# Editing a minibinder against an SMI1/KNR4 family protein

The target is an SMI1/KNR4 family protein from Actinomycetes, possibly a single domain of it.

Target sequence: MTASPGDGAELVRAIFAGAVEAGLRAESVRGASDAEIDAMAEDQRARAVPAAAREVLRLIGTTHGLWLPGSSLGVDAVRGEAKNHAAATANAQNAELSDVDGALVLAAHGGYTYHVVDGAEADQDDPQVWLLTEDEPARVAWPSVSAWFKAITPDVERYRERLEIMRETGSDFLPPWAQDLVVGG

Starting 65-residue minibinder: MTEEKKLKVADEFLKEQLEILPKPLKGEKTDEEFMEEFDKMSLIEKVKYLNELEKETNKYGEENR

Modelled complex:
């Protein structure tokens, strides 16, 4: 496969299609409109939205299902407040991002961990993604947004195996995400 | 699934969950220490542990928004 400008969105779509083919119920997620994505970016004061990140939000930006369950992701959850907390975290540890103020926060967890695109790189097609965690040095954890998306994409077969194990061990707990999988055999 | 495969699946879920576990919930314990303690558990114990850890992680996130 040969990459070219704009290929980040194609990689994201391919990753998503693979999850659906593996048995993710497509209706378990819901994308955001470009207007909603623009409003999120404006609220965060982000310099731009990388094409790959925009495609992620077009696919799961309103309801993210099994992508980082329990985390904040999407155009409603990750707004200016999440950005202010991420910026404070980056500044407190003197993180080596070139443009914290213009950064785009992709995901937040627990008020202590953020996945961020550096504002200086936000106009790229598929830029690297930083991991900001309280009390740990900031670092580039994924070489691209598409790699980040792939890394957080649920392994659907493993989720099905977990449900099988829960049933076999007599668990009365039915996790809410069980409905996000296509019943298959 | 064989029993060995079921235990491996449970181990893989713990590894994944530890990547997002809030630092206060880990305390001073390393991920390897979590895995060592988990390895001693029966399958039933592992399932209960994973369920509770997931609930705690989600609750912490909600309370710290």

The target's site includes a helix running through Arg158, Arg162, Ile165 and Thr169, with Ser171, Phe173, Trp177 and a loop around Pro69 nearby. The binder faces it mainly with its first and third helices. Every structure and binding effect described here is computed, not measured.

## Candidate 1

Q: What does changing lysine 6 to histidine do in the first helix?

A: It scores below the starting design, which remains the running best. Lys6 lies against the target's Ile165 and forms a salt bridge with Glu168. Shorter, mostly neutral histidine probably cannot keep that pairing, though the variant's placement is uncertain.

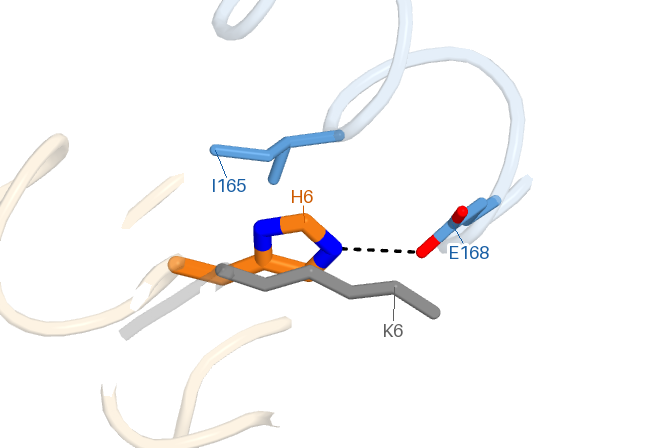
Lysine 6 to histidine near Ile165 and Glu168, with the old side chain gray, the new one orange and target residues blue. Only one of the repeated predictions is pictured each time, with dashes for its possible hydrogen bonds; the description keeps to bonds found in a majority of the models.

## Candidate 2

Q: How do glutamate 12 to aspartate, phenylalanine 13 to glycine and tyrosine 60 to phenylalanine fare together?

A: The modelled interface deteriorates sharply, leaving no reliable pose. Originally, Glu12 touches the target's Arg158, Phe13 covers Arg158, Tyr159 and Arg162, and Tyr60 meets Gly110 and Tyr112. Glycine removes a ring and tends to loosen helices, making it a suspect, but no edit is isolated.

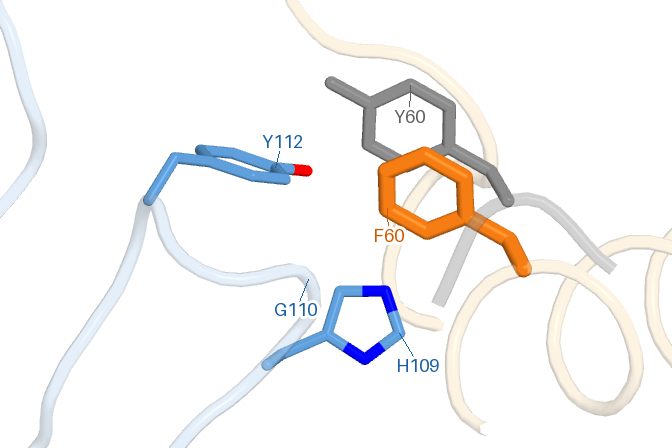
Tyrosine 60 to phenylalanine beside the target's His109, Gly110 and Tyr112.

## Candidate 3

Q: What about phenylalanine 13 to glutamate with glutamate 16 to tyrosine?

A: This is a poorer predicted binder. The edits remove both the Phe13 ring and Glu16's salt bridge to the target's Arg158. Either loss could matter, and the new contacts cannot be trusted.

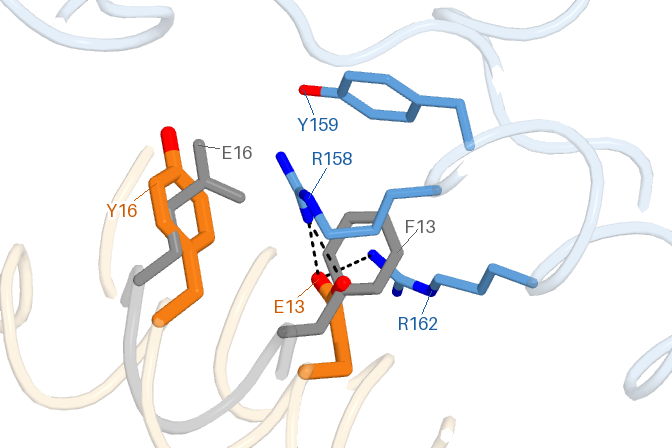
Phenylalanine 13 to glutamate and glutamate 16 to tyrosine, with the target's Arg158, Tyr159 and Arg162.

## Candidate 4

Q: What follows from glutamate 12 to leucine plus leucine 43 to methionine?

A: The candidate scores far below the running best, with no dependable placement. Leucine removes an acid beside the target's positive Arg158, while methionine alters a third-helix contact with Ile165 and Thr169. The lost charge may be the costlier change.

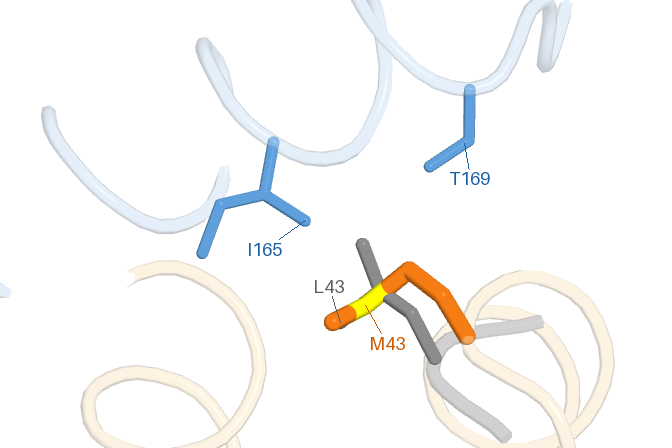
Leucine 43 to methionine near the target's Ile165 and Thr169.

## Candidate 5

Q: How does the binder respond to glutamate 19 to glycine and glycine 61 to isoleucine?

A: The modelled interface improves, and both edits enter the running best. Position 19 makes no lasting target contact before or after. Near the end of the third helix, Ile61 reaches the target's Gly70, which Gly61 does not. The added nonpolar surface may help, though the edits are not tested separately.

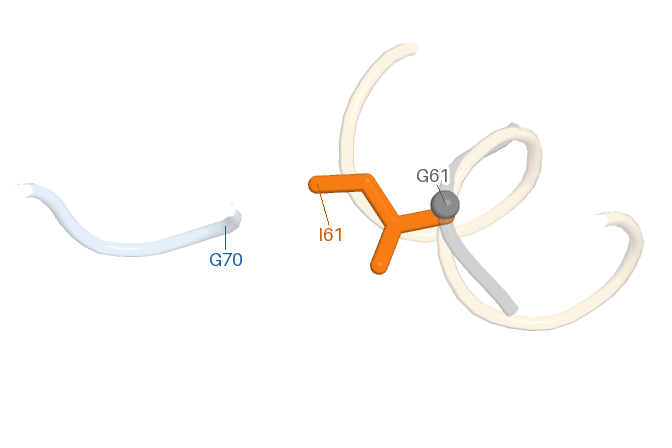
Glycine 61 to isoleucine near the target's Gly70, with the old binder laid onto the new pose.

## Candidate 6

Q: What comes of leucine 43 to methionine, lysine 55 to arginine and asparagine 58 to arginine?

A: The result is about level with the running best, which stays. Met43 keeps leucine's contacts with the target's Ile165 and Thr169, and position 58 still only grazes Pro176. Arg55 gives up lysine's contact with Phe173, and the binder's Asn51 loses its hydrogen bond to Ser171. Methionine seems tolerable here, which casts suspicion on the Glu12 edit in candidate 4.

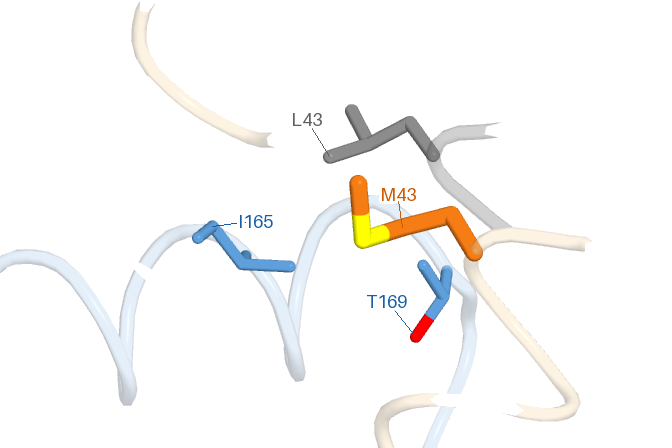
Leucine 43 to methionine, with the target's Ile165 and Thr169.

## Candidate 7

Q: Where do proline 22 to lysine, leucine 50 to phenylalanine and asparagine 51 to arginine lead?

A: They are computed to be strongly unfavorable, and the pose becomes uncertain. Beforehand, Pro22 brushes the target's Tyr112 and Leu50 brushes Arg162, while Asn51 hydrogen-bonds to Arg162 and Ser171 and rests on Phe173. Added bulk and positive charge beside Arg162 could explain the drop.

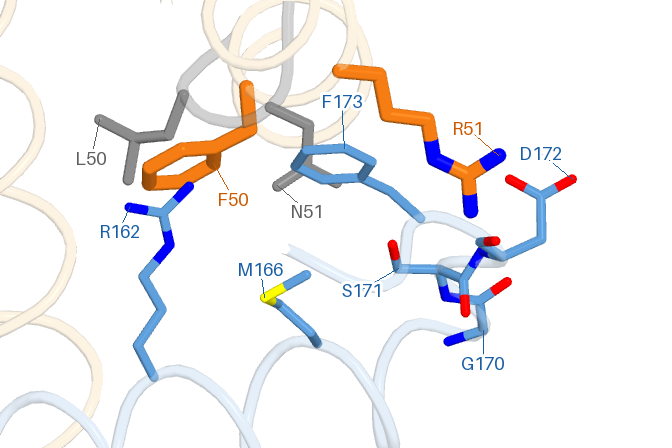
Asparagine 51 to arginine and leucine 50 to phenylalanine, laid onto the earlier pose near the target's Arg162, Ser171 and Phe173.

## Candidate 8

Q: What does leucine 50 to lysine do alone?

A: It makes a much poorer predicted binder. Leu50 has only a light contact with the target's Arg162, but lysine brings a positive charge close to it. Repulsion is the likely cost.

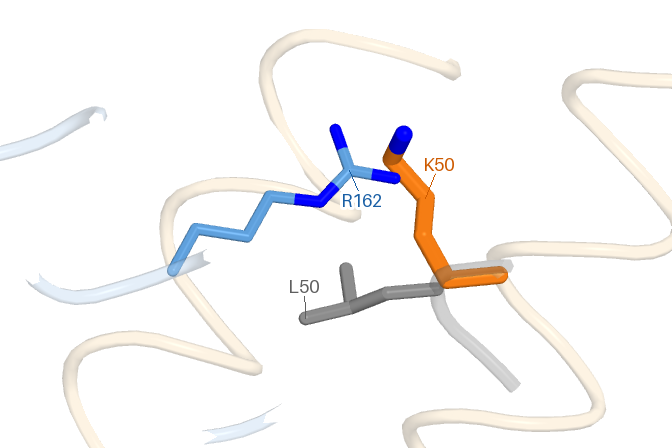
Leucine 50 to lysine beside the target's Arg162.

## Candidate 9

Q: How do lysine 6 to arginine and glutamate 54 to arginine compare with the running best?

A: They score far below it, without a credible pose. Glu54 forms a salt bridge with the target's Arg162, touches Phe173 and hydrogen-bonds to Trp177. Reversing its charge looks more disruptive than the edit at position 6, which keeps a positive charge for Glu168.

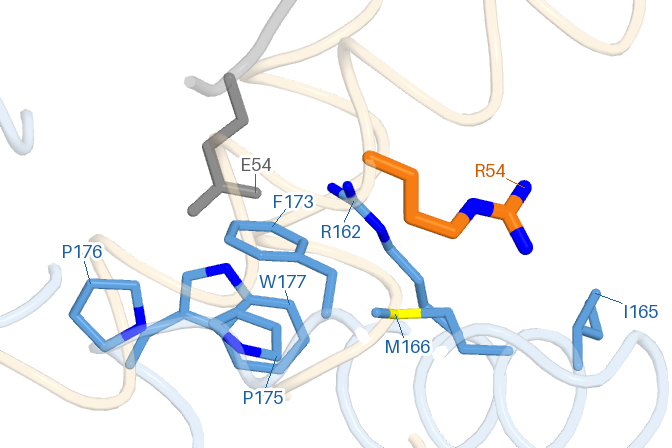
Glutamate 54 to arginine, laid onto the earlier pose near the target's Arg162, Phe173 and Trp177.

## Candidate 10

Q: What is the effect of alanine 10 to tyrosine in the first helix?

A: It gives a better predicted binder and becomes the running best. Ala10 has no persistent target contact, whereas Tyr10 lies against Arg162 and Ile165 and hydrogen-bonds to Arg162. The ring appears to fill unused space. The binder's Val9 and Leu50 also settle against Arg162, although Ile20 loses its backbone hydrogen bond to the target's His109.

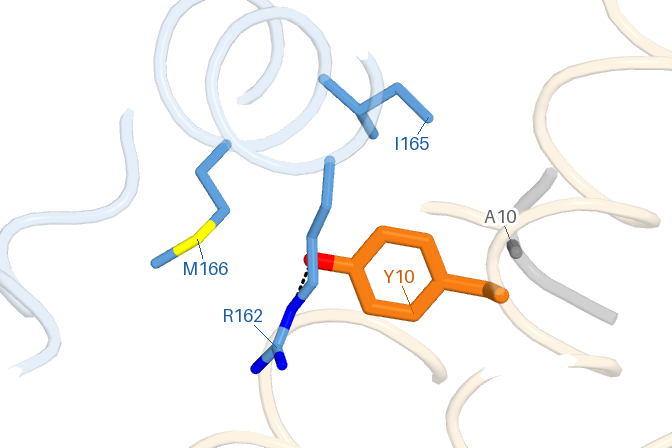
Alanine 10 to tyrosine, with the target's Arg162, Ile165 and Met166.

## Candidate 11

Q: What happens with glutamine 17 to tyrosine, valine 47 to isoleucine and asparagine 51 to aspartate?

A: The candidate scores above the running best, and all three edits carry forward. Asp51 keeps asparagine's contacts with the target's Ser171 and Phe173 and adds a salt bridge to Arg162. Position 47 shifts from Met166 to Ile165 and Thr169, which the binder's Leu43 leaves. Position 17 has no steady target contact either way.

Elsewhere, the binder's Phe13 gains Trp177, Ile20 gains Leu68 and Pro69, and Tyr10 loses its hydrogen bond. The new charge pair is an appealing explanation, but the credit belongs to the set.

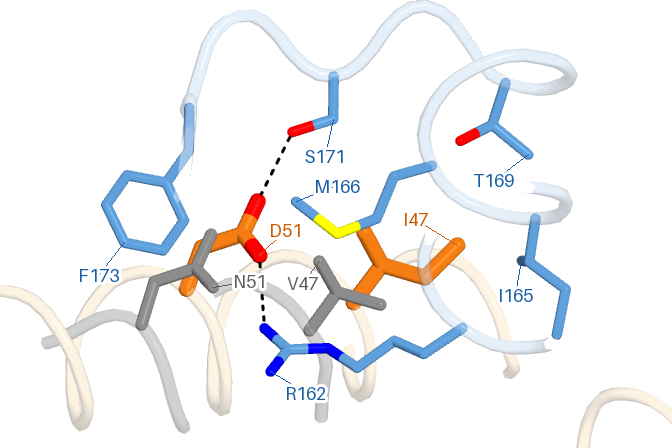
Asparagine 51 to aspartate and valine 47 to isoleucine, with the target's Arg162, Ile165, Thr169, Ser171 and Phe173.

## Candidate 12

Q: How does glutamate 12 to lysine fare alongside isoleucine 20 to methionine?

A: The modelled interface deteriorates greatly, and the pose is unreliable. Lysine replaces an acid beside the target's Arg158, while methionine changes the side chain resting on Leu68 and Pro69. Every candidate altering Glu12 falls steeply, suggesting that its charge and reach both matter, but each carries other edits.

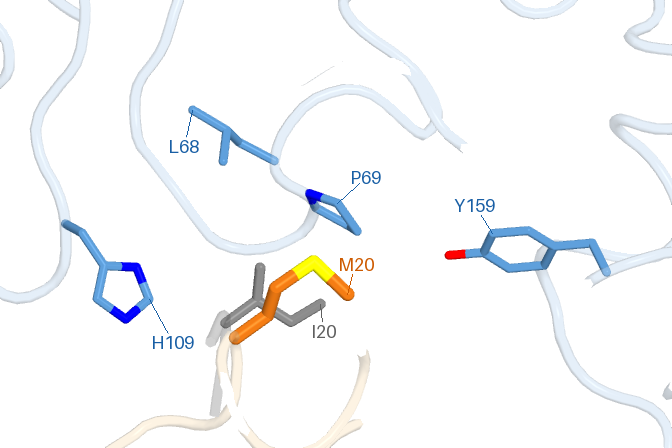
Isoleucine 20 to methionine, laid onto the earlier pose near the target's Leu68, Pro69, His109 and Tyr159.

## Candidate 13

Q: What results from valine 9 to leucine and phenylalanine 13 to methionine?

A: The pair is computed to be unfavorable. Leu9 keeps valine's contacts with the target's Glu161, Arg162 and Ile165 and adds Arg158. Met13 retains Arg158, Tyr159 and Arg162 but loses Trp177. As in candidates 2 and 3, the missing ring may be responsible.

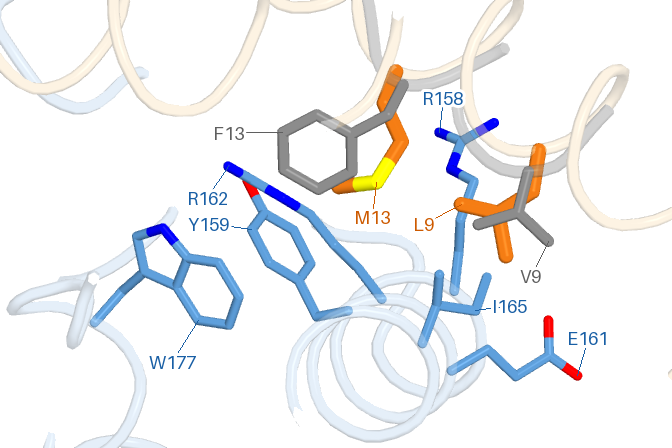
Valine 9 to leucine and phenylalanine 13 to methionine, with the target's Arg158, Tyr159, Glu161, Arg162, Ile165 and Trp177.

## Candidate 14

Q: What about methionine 1 to isoleucine with lysine 6 to methionine?

A: This scores below the running best. Both positions still touch the target's Ile165, but position 1 loses Glu161 and position 6 loses its salt bridge to Glu168. Together with candidate 1, this suggests that Lys6 supplies more than packing.

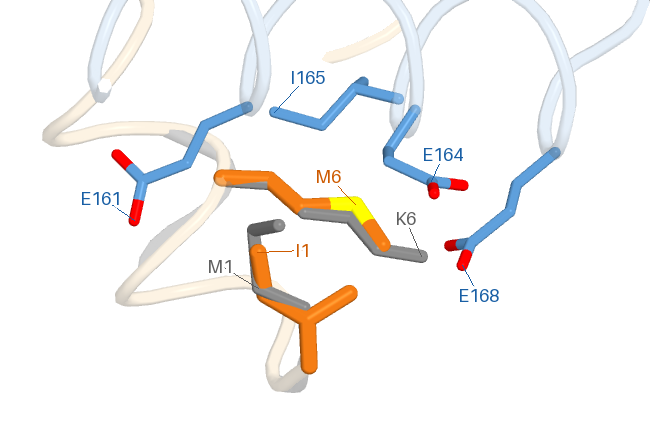
Methionine 1 to isoleucine and lysine 6 to methionine, with the target's Glu161, Glu164, Ile165 and Glu168.

## Candidate 15

Q: How does leucine 50 to isoleucine turn out?

A: It is a poorer predicted binder. Leu50 now sits against the target's Arg162, while isoleucine, branching nearer the backbone, hardly reaches it. Shape seems to matter here as well as charge.

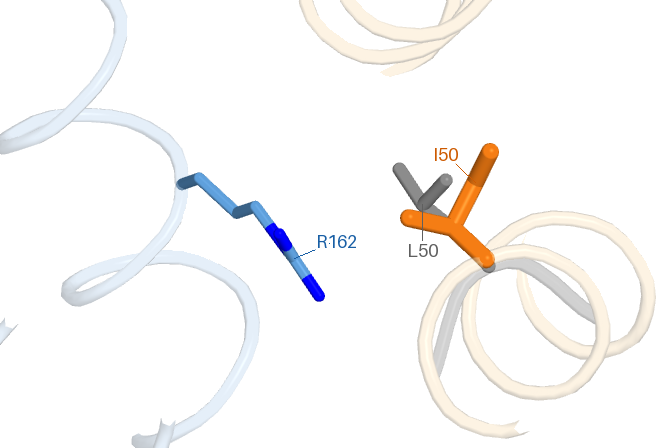
Leucine 50 to isoleucine beside the target's Arg162.

## Candidate 16

Q: What does glutamate 54 to lysine do?

A: It is computed to be highly unfavorable, with no trustworthy pose. Lysine cannot replace glutamate's salt bridge to the target's Arg162 or accept a hydrogen bond from Trp177. This lone edit supports the charge-reversal reading of candidate 9.

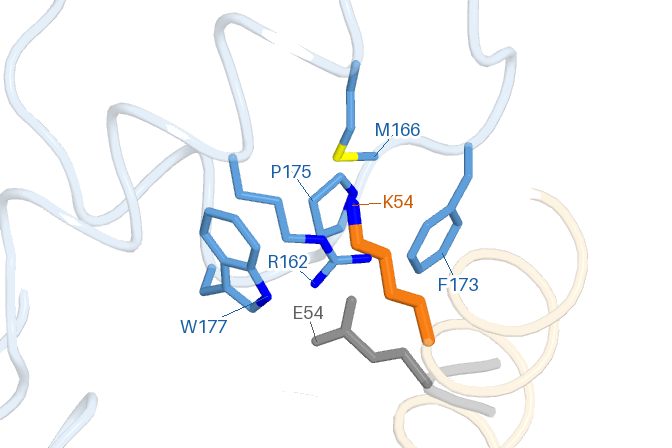
Glutamate 54 to lysine, laid onto the earlier pose near the target's Arg162, Phe173 and Trp177.

## The best design

Candidate 11 is the best overall, a far better predicted binder than the start, with a confidently modelled interface. It carries Tyr10, Tyr17, Gly19, Ile47, Asp51 and Ile61, although Ile61's contact with the target's Gly70 does not persist.

Final sequence: MTEEKKLKVYDEFLKEYLGILPKPLKGEKTDEEFMEEFDKMSLIEKIKYLDELEKETNKYIEENR

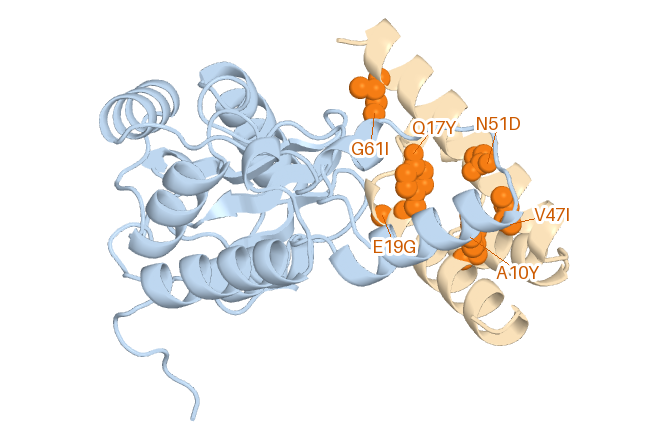
The final complex, with the target pale blue, the binder pale orange and side chains that differ from the start as orange spheres.

## What this target wants

The predictions favor surrounding the target's Arg162 with acids at binder positions 51 and 54, and with packing from Val9, Tyr10, Phe13 and Leu50. They also favor glutamates at binder positions 12 and 16 facing Arg158, and lysines at 5 and 6 facing Glu161 and Glu168. Nonpolar side chains suit binder position 47, against Ile165 and Thr169, and position 20, against Leu68 and Pro69.

The clearest predicted liability is positive charge near Arg162, as single edits at binder positions 50 and 54 show. Isoleucine at 50 and histidine at 6 are also disfavored. Replacing the binder's Glu12 or Phe13 looks risky, though that evidence comes only from combined edits.